This site on an anti-sigma factor antagonist from Actinoplanes poses a mixed chemical problem. Loop aspartates lie beside exposed aromatic and aliphatic side chains, so a binder has to cover greasy surface without leaving buried charges unpaired. The binder here is a nanobody.

Target: MIAAILGQMSSNTVVDLEPVSADGLLVATLEGDLDLDSADEVRDTLAAAAKGTGCRYLHVDVSRLGFIDSYALGALVSARNSAAAVGVTLTLIDPSGPVRKAIQVTGLAHVFGLPANE

Starting nanobody: EVQLVESGGGVVQPGRSLRLSCAASGFTFSDYAMHWVRQAPGKGLEWIGYIRPEGRTRYNPSLKSLVTISRDDSTNTLYLQMNSLRAEDTAIYYCAKDKLPYLPSYSIGDLDYWGKGTLVTVSS

All structures and binding effects described here are computed, not measured at the bench. Numbering is sequential along each chain rather than by an antibody scheme. Each variant is made from the template, the best design so far, which is initially the starting nanobody.

## Variant 1: Y50L, R58L, L100Y

In the binder's CDR2, Y50 grazes target F67 and D69, and R58 forms salt bridges with target D35 and D37. In CDR3, L100 rests against target V105. If you make these substitutions, predicted binding goes down. No reliable pose emerges, so the new contacts are unknown, but leucine cannot replace arginine's charge pairing.

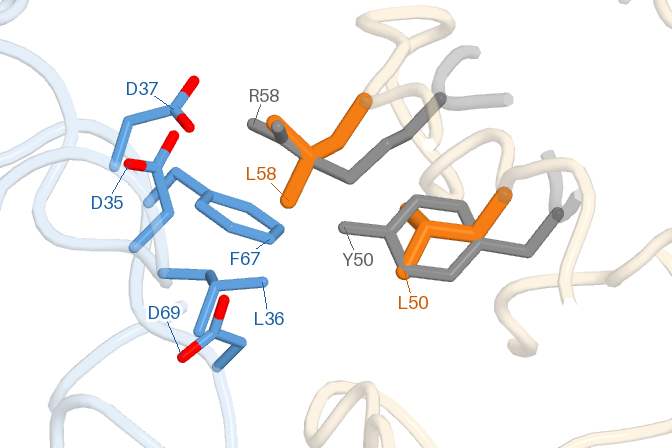
R58L and Y50L near target D35, D37, F67 and D69, with old side chains gray, new ones orange and target residues blue. Here and below, any dashes link polar atoms that lie close in one sampled model; the discussion ignores those that don't recur across predictions.

## Variant 2: R58H, L103M, P104S

Besides the salt-bridging R58, this changes CDR3's L103, which nestles against target D69, S70, L73 and A102, and P104, which lies on target F67 and D69 and hydrogen-bonds through its backbone to S70. All told, the variant is predicted to bind more weakly. Its placement is uncertain; mostly neutral histidine and a more flexible loop could both contribute.

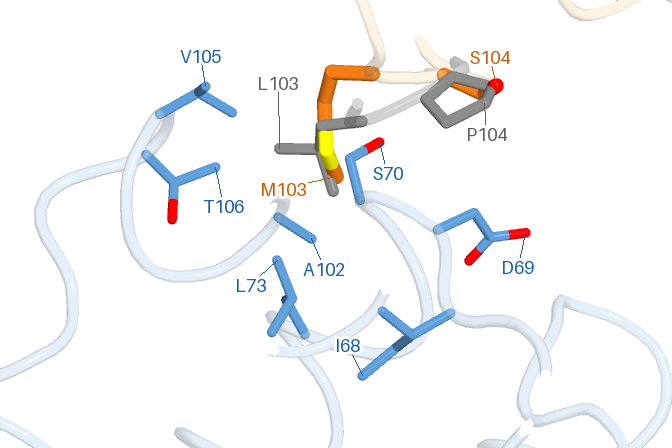
L103M and P104S beside target D69, S70, L73 and A102.

## Variant 3: R52W, P104R

CDR2's R52 pairs with target D33 and shares target F67 with binder P104. Assuming the binder acquires both substitutions, the complex is expected to be less stable. There is no dependable geometry, though the bulky replacements might crowd F67.

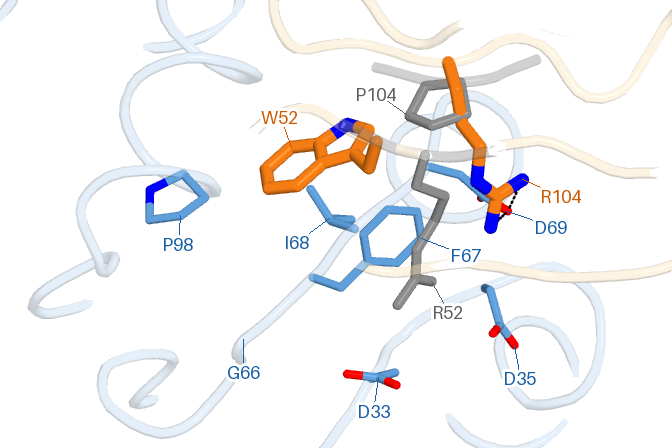
P104R and R52W around target D33, F67 and D69.

## Variant 4: P104T, S105N

Binder P104 hydrogen-bonds to target S70, which its CDR3 neighbor S105 only brushes. With these substitutions, the modelled hold on the target loosens. The new contacts are unresolved, but threonine lacks the ring that may set the backbone for bonding to S70.

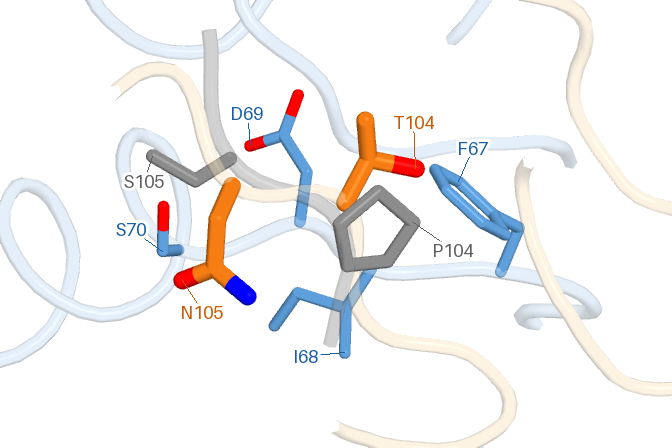
P104T and S105N beside target F67, D69 and S70.

## Variant 5: R52N, P101W, Y102L

Binder R52 meets target D33 and F67, while CDR3's P101 and Y102 lean on target V105 and K101, respectively. With all three replaced, predicted binding appears diminished. The nanobody finds no convincing position, perhaps because CDR3 fits less well against the helix bearing K101 and V105.

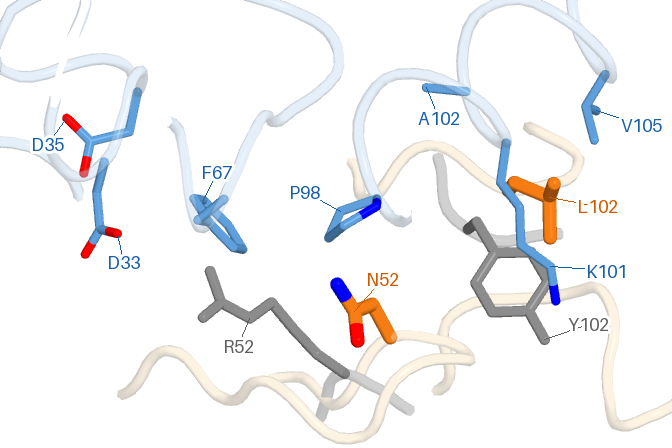
Y102L and R52N with target D33, F67 and K101.

## Variant 6: L103Q, Y106I

In CDR3, L103 sits by target L73 and A102, and Y106 lies against target Y71. If you make this pair of substitutions, computed binding drops. No trustworthy structure results, but a polar amide plausibly suits leucine's partly greasy niche poorly.

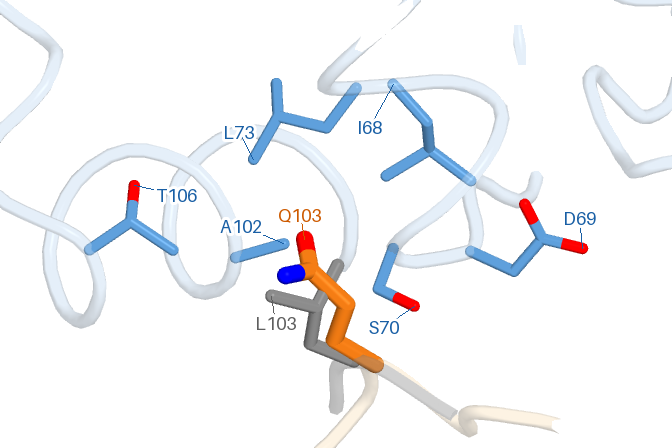
L103Q, laid onto the template's pose, near target S70, L73 and A102.

## Variant 7: L100I, P104I

Binder L100 touches target V105, and P104 covers target F67 and D69. Overall, this variant is predicted to bind more weakly. Its contacts cannot be assigned, but both replacements are nonpolar, suggesting that hydrophobicity alone is insufficient.

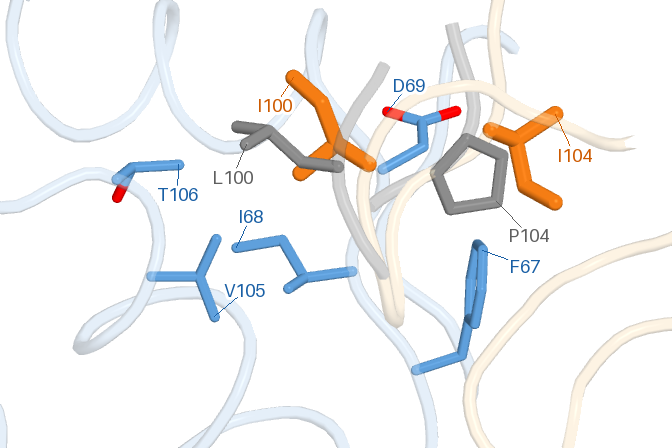
P104I and L100I with target F67, D69 and V105.

## Variant 8: Y50M, R58L

Binder Y50 skims target F67 and D69, while R58 pairs with target D35 and D37. Once both are replaced, the modelled complex is less stable. No pose is secure; lost charge pairing is a reasonable suspect, though losing the tyrosine may also matter.

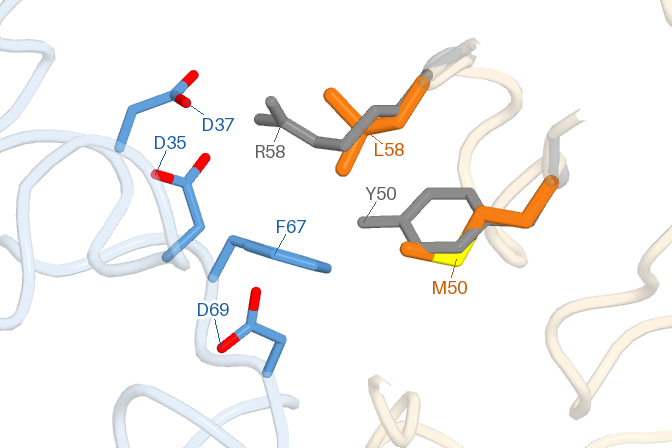
R58L and Y50M, laid onto the template's pose, near target D35, D37, F67 and D69.

## Variant 9: R52W, Y102E, Y106P

Binder R52 contacts target D33 and F67, Y102 target K101, and Y106 target Y71. With these substitutions, the predicted grip slackens. Glutamate could in principle pair with K101, but no credible pose supports that, and the three effects cannot be separated.

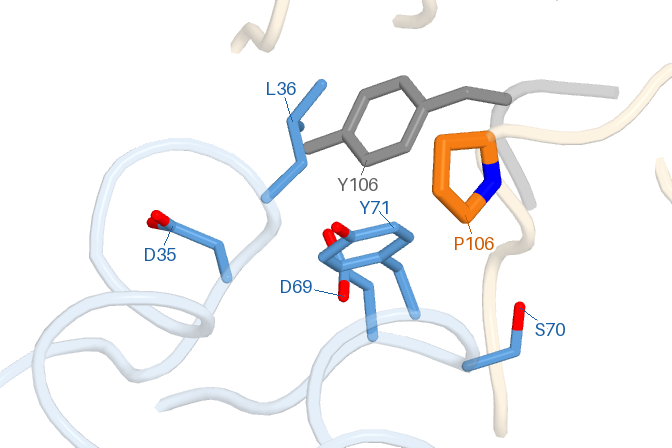
Y106P beside target L36, D69 and Y71.

## Variant 10: Y102M, S105N

Binder Y102 rests on target K101, and S105 lightly touches target S70. In the presence of both substitutions, computed binding appears reduced. The arrangement is undetermined, though flexible methionine may cover the lysine less well than a flat ring does.

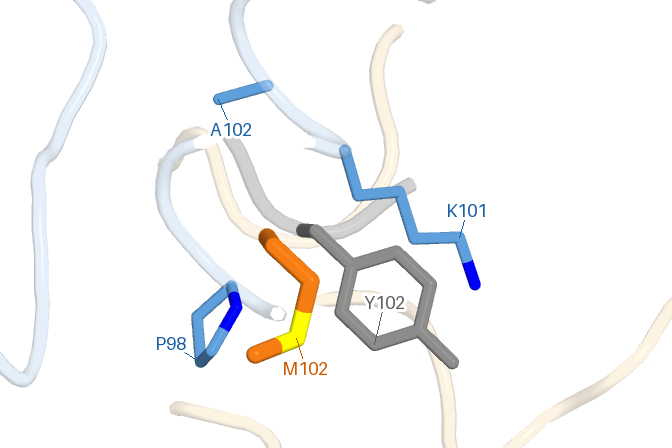
Y102M near target P98, K101 and A102.

## Variant 11: E54G, P104H

CDR2's E54 just reaches target F67, against which binder P104 sits closely. If you substitute both, predicted binding falls. Without a clear pose the cause is conjecture, but adding glycine and removing proline could loosen both loops.

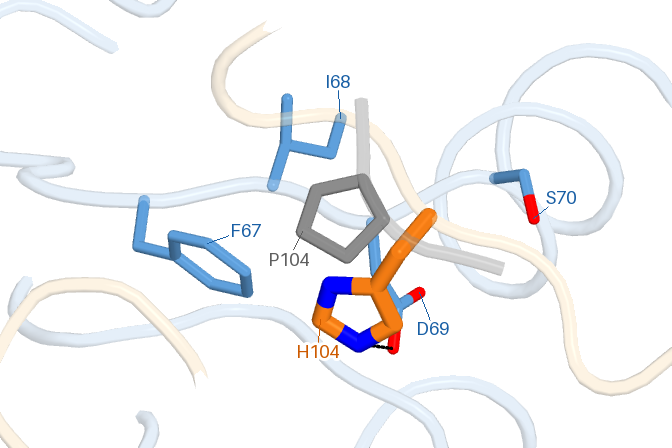
P104H beside target F67, I68, D69 and S70.

## Variant 12: Y50R, R58N

Binder Y50 makes glancing contact with target F67 and D69, and R58 engages target D35 and D37. Taken together, the substitutions give weaker predicted binding. No firm contacts emerge; net charge is preserved, so the arginine's location may matter more than its mere presence.

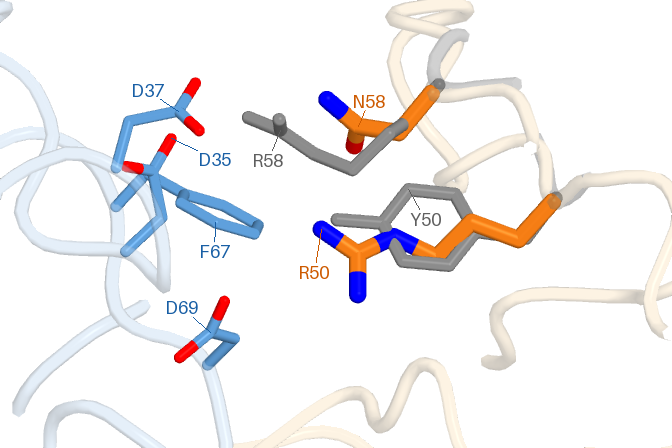
R58N and Y50R, laid onto the template's pose, near target D35, D37, F67 and D69.

## Variant 13: R52Y, P104G, Y106P

Binder R52 meets target D33 and F67, P104 bonds to target S70, and Y106 touches target Y71. Assuming all three change, the complex is expected to be less stable. The pose is unsettled, and trading proline for glycine may leave CDR3 too mobile.

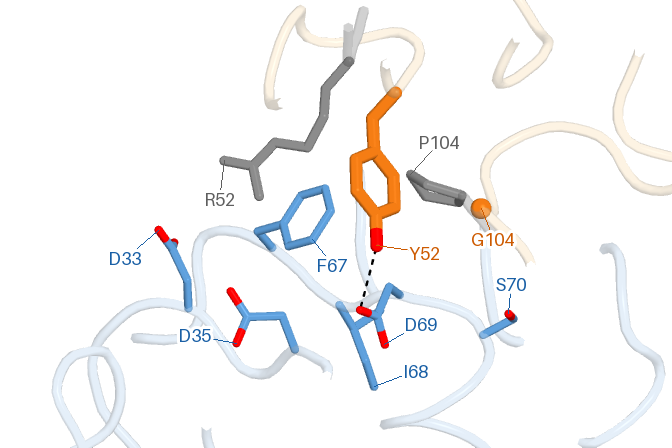
P104G and R52Y around target D33, F67, D69 and S70.

## Variant 14: R52Y, L111F

Binder R52 pairs with target D33 and leans on F67, whereas CDR3's L111 has no persistent target contact. With these substitutions, the predicted hold tightens greatly, and this variant becomes the template.

Y52 gives up the salt bridge but stays against target F67. CDR2's R56 still pairs with target D33 and now also contacts F67. Tyrosine may suit that aromatic surface while R56 satisfies the charge. F111 makes no lasting target contact, yet could support the loop internally, so neither substitution earns sole credit. R52Y's presence here suggests it was not enough to explain variant 13's loss.

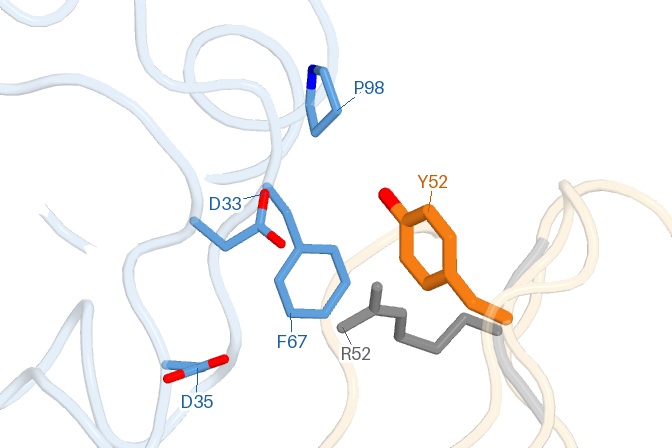
R52Y near target D33, D35, F67 and P98.

## Variant 15: R56F, Y102D, Y106W

In the new template, R56 contacts target D33 and F67, and Y102 target K101. Binder Y106 lies among target I2, L36, D69 and Y71, hydrogen-bonding to D69. In the presence of these substitutions, predicted binding appears sharply diminished, and the template stands. No pose is reliable, but R56F removes D33's remaining salt-bridge partner, and losing either tyrosine could add to the cost.

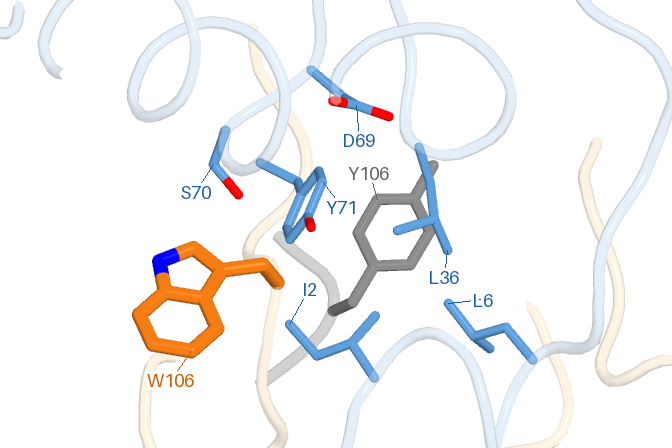
Y106W, laid onto the template's pose, among target I2, L36, D69 and Y71.

## Variant 16: S105N, Y106P, I108L

In CDR3, S105 grazes target S70, Y106 contacts target I2, L36, D69 and Y71, and I108 has no consistent target partner. If you make these substitutions, predicted binding goes up, and all three are carried forward.

N105 hydrogen-bonds to target S70. P106 keeps target L36, D69 and Y71 but loses I2 and the hydrogen bond to D69, while L108 gains no steady contact. Binder R58 picks up target L36 and drops its bridge to D35. Asparagine's longer reach and proline's rigidity may help, although both appeared in weaker variants, so any benefit may depend on the surrounding sequence.

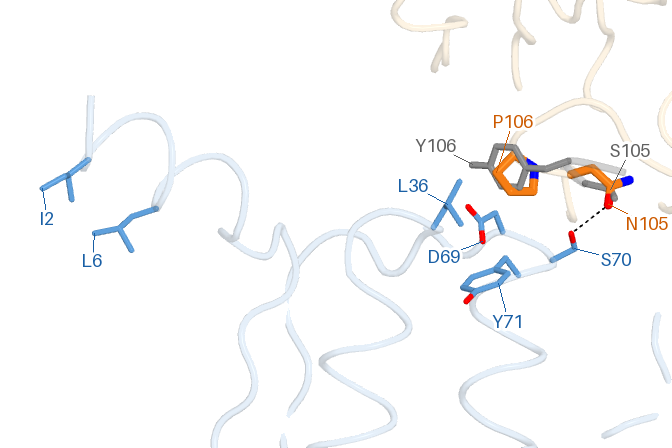
Y106P and S105N beside target L36, D69, S70 and Y71.

## What the target asks of a binder

The best design is variant 16, carrying R52Y, S105N, Y106P, I108L and L111F. It is predicted to bind far better than the start, with moderate confidence in the modelled interface.

Final nanobody: EVQLVESGGGVVQPGRSLRLSCAASGFTFSDYAMHWVRQAPGKGLEWIGYIYPEGRTRYNPSLKSLVTISRDDSTNTLYLQMNSLRAEDTAIYYCAKDKLPYLPNPSLGDFDYWGKGTLVTVSS

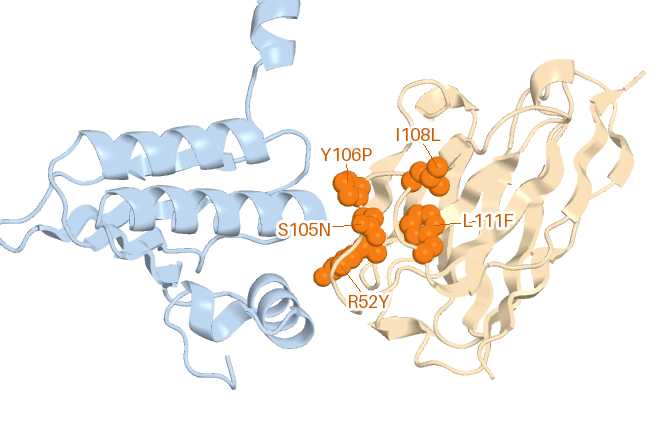
The final complex, with the target pale blue, the binder pale orange and side chains that differ from the start as orange spheres.

In CDR2, the predictions favor tyrosine at 52 against target F67, with arginines at 56 and 58 answering target D33 and D37. In CDR3, they favor nonpolar L100 and P101 on target V105, an aromatic ring at 102 over target K101, and leucine at 103 against target I68 and L73. Proline at 104 presents its backbone to target S70, asparagine at 105 bonds to the same serine, and compact P106 fits against target L36 and Y71.

They argue against removing the charge at binder 56 or 58, or replacing Y102, L103 or P104, since every variant that does so fares worse. Because substitutions always come in combination, these preferences remain inferences about individual positions.